# Designing a minibinder against PqqD

The target is coenzyme PQQ synthesis protein D (PqqD) from Ornithinimicrobium.

Target sequence: MTAWERGEGWGVVDRPDGSDRGGCLYAASLVSGEIMVLQGAAAAVARAALESLDTTAIREAAAADLGVGQDEVDEDVVDELLEELVTLGLLRSR

Starting binder sequence: MIKRYFLDDNNPAKDKATYKSLGLSEEEVKAAVKASGKELGIDLDPKKLSEKESIMLFLQYEANQ

Here is the predicted structure of the unmutated complex.
């Protein structure tokens, strides 16, 4: 059972090589007309969640993405980011 | 960091979605809008779309590639 999936109406463009503004993940909603730009831990967590990983795997993937040890990625921070992304509509739980 | 942008210009408390604020190439966006119209079999003229409409179409087109 996958924990998260993309919210309805959202399109996601991953630009990990970023420009002068750094690497980022763009998300755009046809429903609300909102655009989000995610960077750093938020992008790493969102990217992993959109791959349908569970929370433990998300933490591991985000740490690898950021180039840090898993102990530097707080599980509470991951949980808070996931809850925020669900609140914003980019993710939904399954 | 999550930075939110809105297409509604009537809310001054919200950041505006522009080519500059999003770090997007206007040329790349307009090329994608034209390609999107071609795939749909309709003539989407980038000059007839607002900047915000073009950005939304670009992101949705790229997301489906």
């Amino acid at each position: 059972m996958t924990a998260w999936e993309r919210g309805e109406g959202w399109g996601v463009v991953d630009r990990p090589d970023g420009s002068d503004r750094g690497g980022c993940l763009y998300a755009a909603s046809l429903v609300s007309g909102e655009i989000m730009v995610l960077q750093g831990a938020a992008a790493a967590v969102a990217r992993a969640a959109l791959e349908s990983l569970d929370t433990t795997a998300i933490r591991e993937a985000a740490a690898a993405d950021l180039g840090v040890g898993q102990d530097e990625v707080d599980e509470d921070v991951v949980d808070e980011l996931l809850e925020e992304l669900v609140t914003l509509g980019l993710l939904r739980s399954r | 960091m999550i930075k939110r942008y809105f297409l509604d210009d009537n809310n001054p408390a919200k950041d505006k979605a522009t080519y500059k604020s999003l770090g997007l190439s206007e040329e790349e966006v307009k090329a994608a809008v034209k390609a999107s119209g071609k795939e749909l079999g309709i003539d989407l003229d980038p000059k007839k779309l607002s900047e915000k409409e073009s950005i939304m179409l670009f992101l949705q087109y790229e997301a489906n590639q």

Every structure and every effect on binding described here is computed, not measured.

## The binder's second helix

With Met56 to Phe and Ala63 to Ser, the binder may well bind the target far more avidly. Phe56 keeps methionine's contacts with target Ala28, Ser29, Leu30 and Gly33 and also reaches Ile35, while Ser63 lies against target Gly11 and Val12 as alanine does. Nearby, binder Leu22 shifts from target Ile35 to Val37. The aromatic ring plausibly fills this largely nonpolar patch better, but neither edit can be credited alone. This variant becomes the running best.

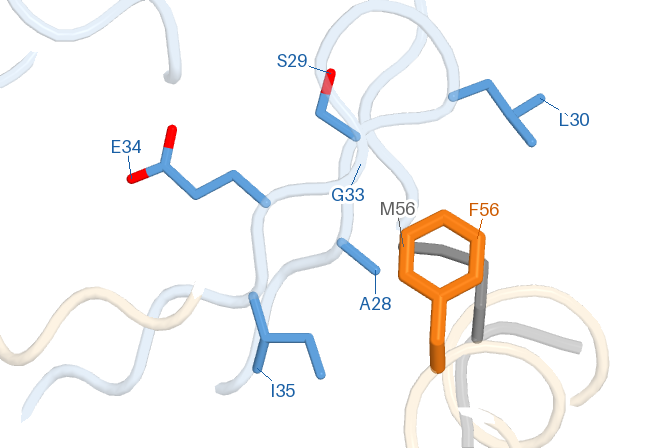
Binder Met56 to Phe beside target Ala28, Leu30, Gly33 and Ile35, with the old side chain gray, the new one orange and target residues blue. The close-ups each come from a single predicted structure, whose polar contacts are dashed; the text counts only contacts that most of the models share.

With Phe56 to Val and Leu59 to Ile, the modelled complex seems more loosely bound. Val56 no longer reaches target Ser29, Leu30 or Gly33, and Ile59 trades target Ile35 for Ala27. Binder Leu7 also loses its backbone hydrogen bond to target Gly33. Reduced coverage may outweigh the hydrogen bonds gained further along the helix, and both new residues are beta-branched, which helices tend to disfavor. Neither edit is kept.

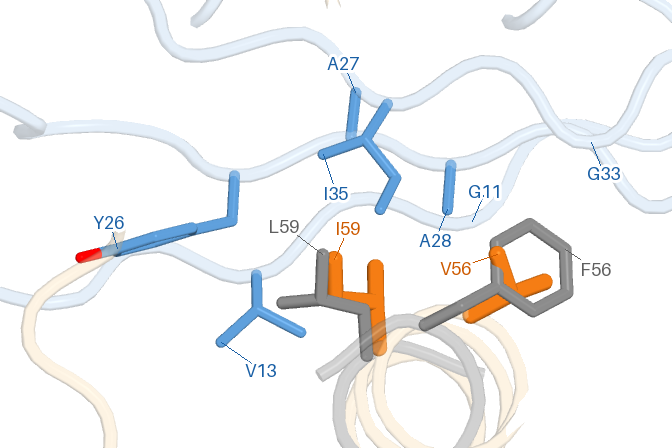
Binder Phe56 to Val and Leu59 to Ile, with target Val13, Tyr26, Ala27, Ala28 and Ile35.

## The binder's strand, loops and helices

The predicted interaction between the target and the Arg4 to Trp variant suffers greatly. In the running best, Arg4 on the binder's strand forms a salt bridge with target Glu34 and rests against Leu88. The variant cannot be placed reliably on the target, perhaps because a bulky, neutral indole cannot replace that charge pairing. Arg4 stays.

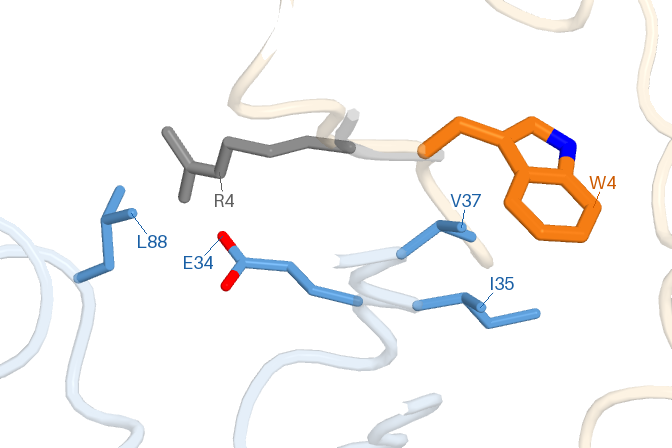
Binder Arg4 to Trp, with target Glu34, Ile35, Val37 and Leu88.

Where Tyr5 to Trp and Glu28 to Arg are made, the binder's predicted affinity drops sharply. Beforehand, Tyr5 pairs its backbone with target Ile35 and packs against it, while Glu28, on the binder's first helix, forms a salt bridge with target Arg15. Afterwards, no dependable bound arrangement emerges. Repulsion between the arginines or crowding by the larger ring could be responsible, and both edits are dropped.

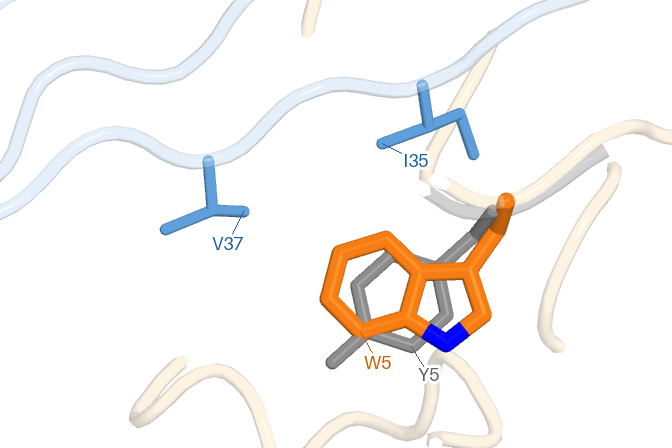
Binder Tyr5 to Trp, beside target Ile35 and Val37.

With Gly23 to Ala and Leu59 to Gln introduced, the computed affinity falls steeply. In the running best, the loop residue Gly23 only grazes target Tyr26, whereas Leu59 sits among target Val13, Tyr26, Ala28 and Ile35. The variant's position on the target is uncertain. A polar amide probably suits that hydrophobic patch poorly, though the loop may also need glycine's flexibility. Neither edit carries forward.

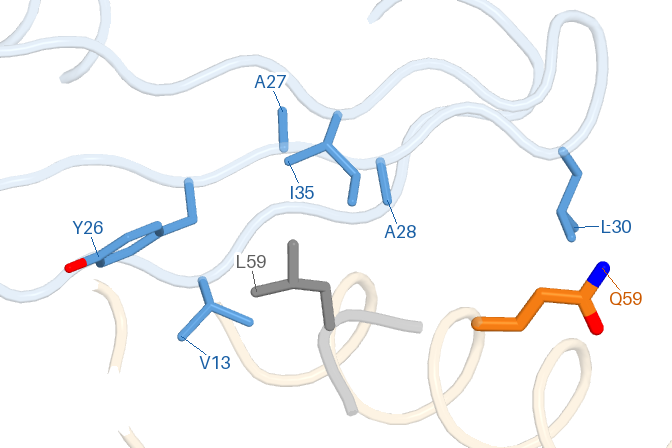
Binder Leu59 to Gln, laid onto the earlier design's pose, with target Val13, Tyr26, Ala28 and Ile35.

After Lys16 to Asp, the binder is predicted to bind tighter. Neither residue at this loop position makes lasting contact with the target, so contacts do not explain the gain. Reversing the charge might influence the loop's shape or the binder's overall electrostatics. Asp16 joins the running best.

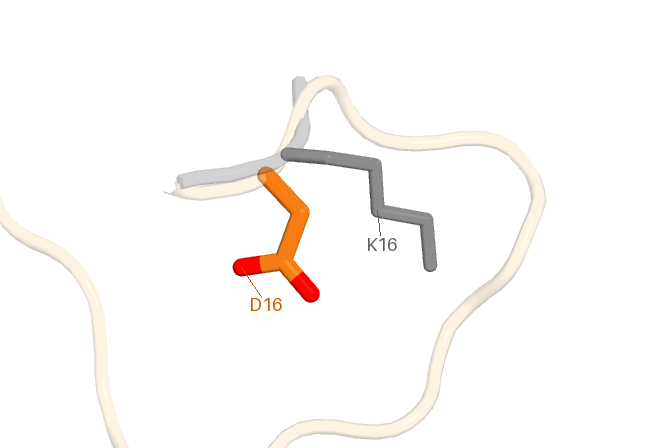
Binder Lys16 to Asp, with no target residue close enough to draw.

With Ile2 to Lys and Glu28 to Gln, the binder is expected to bind far less avidly. Ile2 on the strand ordinarily nestles against target Met36, Ala42, Glu84 and Leu88, and binder Glu28 pairs with target Arg15. The variant yields no trustworthy complex. It brings a charge to a mostly hydrophobic site and removes one from a salt bridge, and either could be costly. Both edits are discarded.

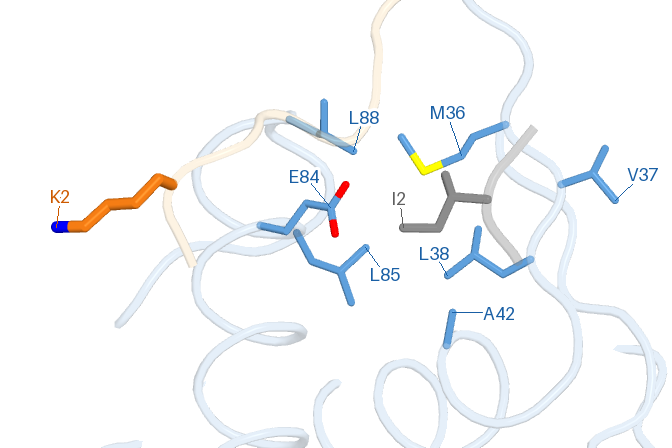
Binder Ile2 to Lys, laid onto the earlier design's pose, with target Met36, Ala42, Glu84 and Leu88.

With Gln60 to Tyr, the modelled complex seems much more loosely bound. Both side chains reach from the second helix to target Leu30, but only glutamine hydrogen-bonds to the backbone of target Ala28. This suggests that a well-placed amide matters more here than extra aromatic surface. Gln60 stays.

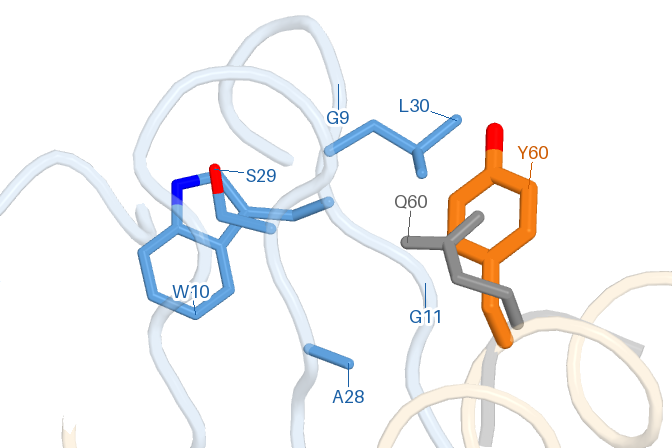
Binder Gln60 to Tyr, with target Gly9, Ala28, Ser29 and Leu30.

The predicted interaction between the target and the variant carrying Ile2 to Val and Ile55 to Met suffers badly. In the running best, Ile2 occupies the site by target Met36 and Leu88, and Ile55 on the second helix touches target Ile35. The new contacts are unknown because the variant's placement is unreliable. Valine may underfill its site, or flexible methionine may pack less snugly. Conservative as they look, neither edit is kept.

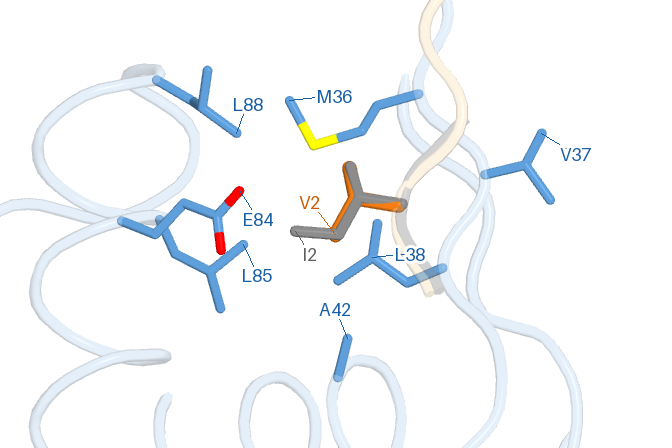
Binder Ile2 to Val, with target Met36, Ala42, Glu84 and Leu88.

## The rim of the interface and beyond

Where Ala13 to Asp is made, the binder's predicted affinity is roughly preserved. This loop position has no persistent target contact before or after. Adding negative charge near binder Asp16 therefore does not appear to be a general route to improvement. The running best retains Ala13.

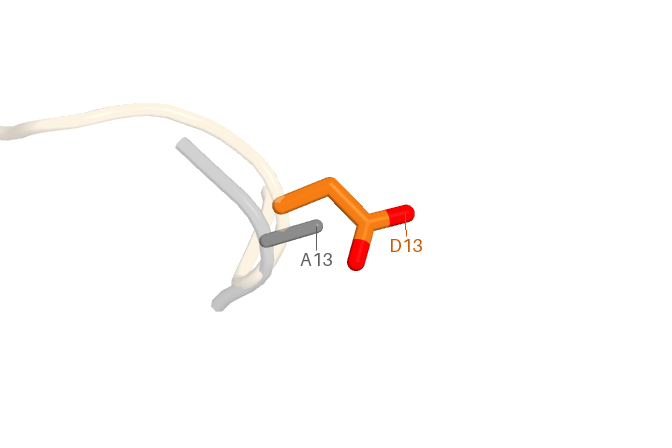
Binder Ala13 to Asp, with no target residue near enough to show.

With Ser36 to Leu introduced, the computed affinity for the target rises. Neither residue at this position in the first helix steadily touches the target, so the contacts offer no explanation. Leucine favors helices more than serine does and might stabilize the binder's own fold. This variant becomes the running best.

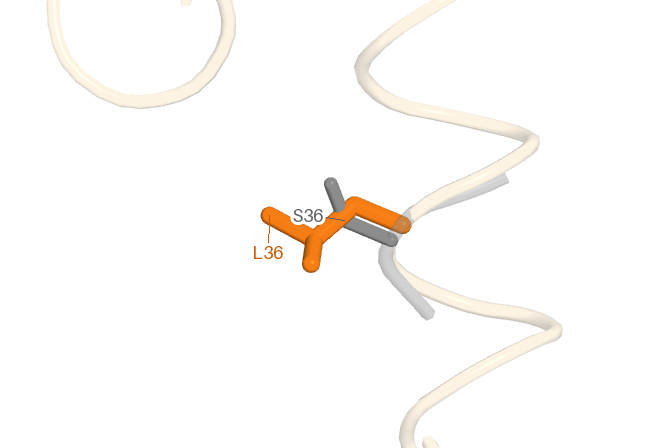
Binder Ser36 to Leu, with no target residue within drawing range.

After Met1 to Asn, the binder is predicted to bind more loosely. The strand's first residue keeps its backbone hydrogen bond to target Gln39, and binder Leu59 even gains contact with target Ile35. These contacts leave the loss unexplained. Met1 stays.

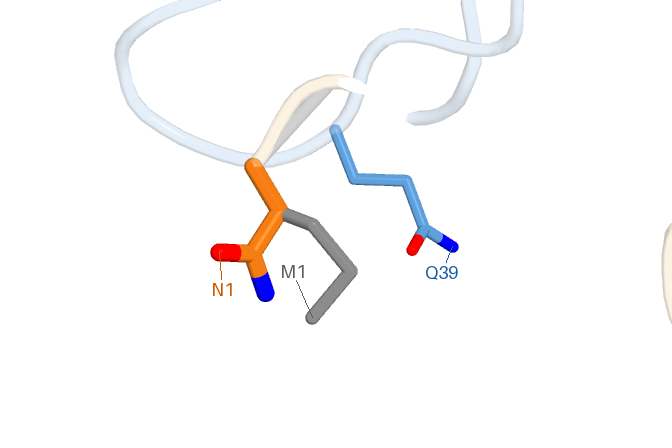
Binder Met1 to Asn, beside target Gln39.

With Glu28 to Trp, the modelled binder may well bind less avidly. The salt bridge to target Arg15 disappears, and tryptophan finds no stable contact in its place. This edit isolates position 28 and supports the value of an acidic residue there, consistent with the earlier arginine and glutamine variants. Glu28 is retained.

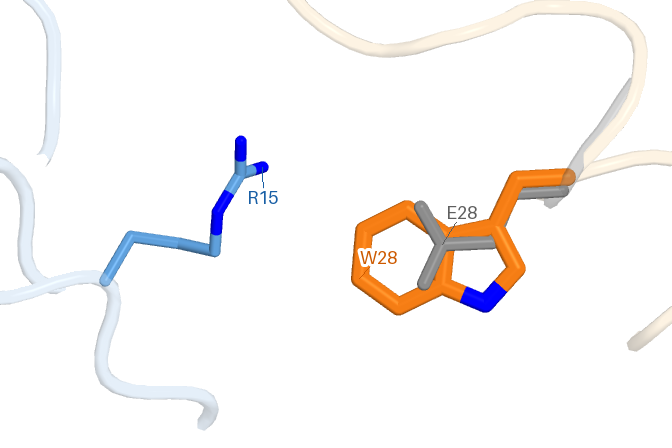
Binder Glu28 to Trp, beside target Arg15.

## Around target Ile35 and Tyr26

With Tyr5 to Phe and Leu7 to Phe, the predicted complex seems far more loosely bound. Phe5 preserves both the backbone pairing and the packing with target Ile35. Phe7, just past the strand, still touches target Gly33 but loses its backbone hydrogen bond there, and binder Ile55 loses contact with target Ile35. The ring at position 7 may disturb the end of the strand, though a role for the missing tyrosine hydroxyl cannot be excluded. Both edits are dropped.

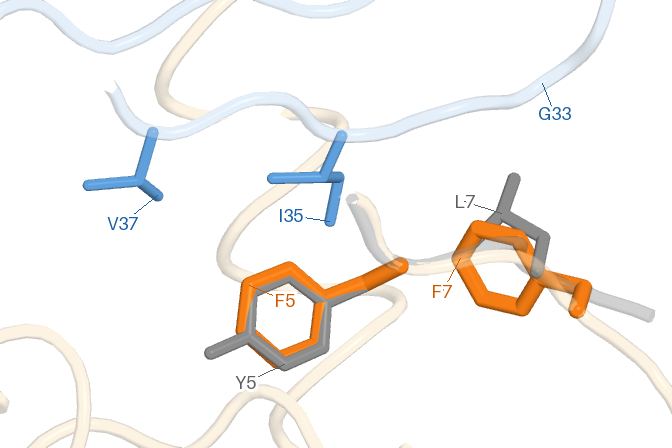
Binder Tyr5 to Phe and Leu7 to Phe, with target Gly33, Ile35 and Val37.

The computed interaction between the target and the Leu24 to Tyr variant suffers greatly. This loop residue stays against target Tyr26 and now also touches Arg15, to which the backbone of binder Gly23 gains a hydrogen bond. The second helix gains some packing, but binder Gln60 loses a hydrogen bond that it makes to the backbone of target Gly9 in the running best. That loss may contribute, although the contacts do not clearly explain so large a decline. Leu24 stays.

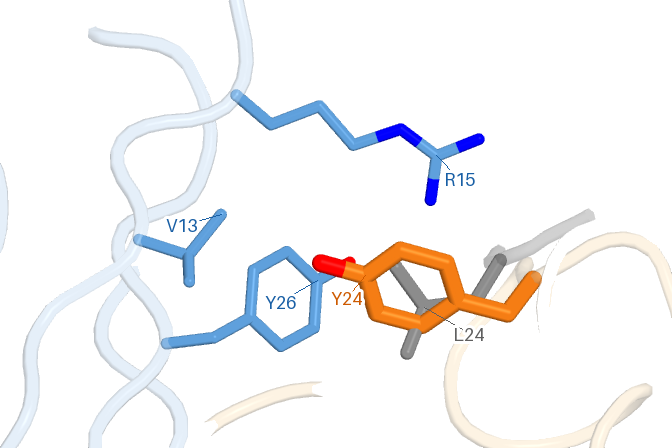
Binder Leu24 to Tyr, with target Val13, Arg15 and Tyr26.

Where Lys52 to Tyr is made, the binder's predicted affinity falls. Lysine, on the second helix, only brushes target Ile35, whereas tyrosine packs against it and hydrogen-bonds to the backbones of target Gly33 and Ile35. However, binder Leu7 loses both its hydrogen bond and its packing with target Gly33, and binder Leu22 stops packing against target Tyr26. The new contacts apparently displace more useful ones, and the edit is not kept.

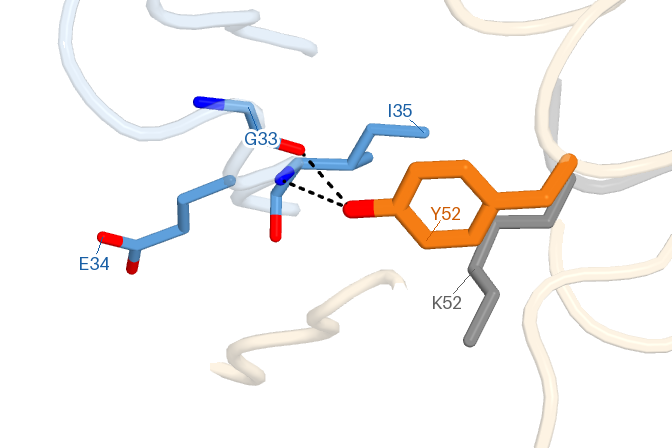
Binder Lys52 to Tyr, with target Gly33, Glu34 and Ile35.

## The interface as a whole

The best design overall carries Lys16 to Asp, Ser36 to Leu, Met56 to Phe and Ala63 to Ser. It is predicted to bind far better than the starting design, and its interface is modelled with confidence.

Final binder sequence: MIKRYFLDDNNPAKDDATYKSLGLSEEEVKAAVKALGKELGIDLDPKKLSEKESIFLFLQYESNQ

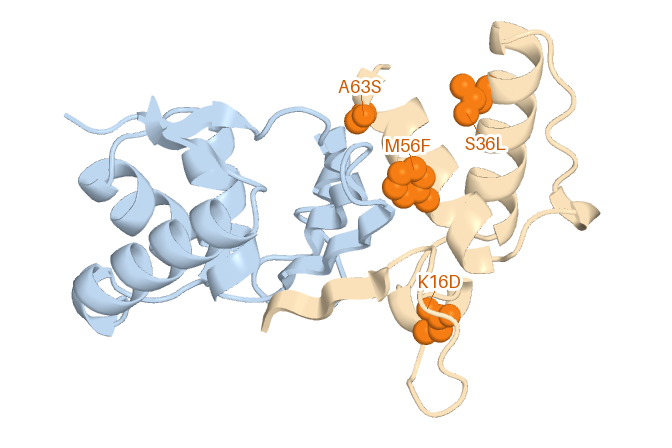
The final complex, with the target pale blue, the binder pale orange and side chains that differ from the start as orange spheres.

The predictions favor a binder whose residues 1, 3, 5 and 7 pair backbone to backbone with target Gln39, Val37, Ile35 and Gly33. Along that strand, they favor hydrophobic Ile2 in the site by target Met36 and Leu88, and positively charged Arg4 beside target Glu34. Acidic binder Glu28 complements target Arg15, while binder Leu22 and Leu24 cover target Tyr26.

On the second helix, the favored combination is aromatic Phe56 spanning target Leu30 and Ile35, aliphatic Ile55 and Leu59, a Gln60 amide bonded to the target's backbone, and small Ser63 against target Gly11 and Val12. Away from the target, binder Asp16 and Leu36 help for reasons the contacts do not reveal.

The predictions argue against breaking either salt bridge and, less conclusively because the edits come in pairs, against polar residues at binder positions 2 and 59. They also disfavor the aromatic replacements tried at positions 7, 24, 52 and 60. Each of those variants loses an existing hydrogen bond to the target's backbone, and even where new contacts form, they do not appear to compensate.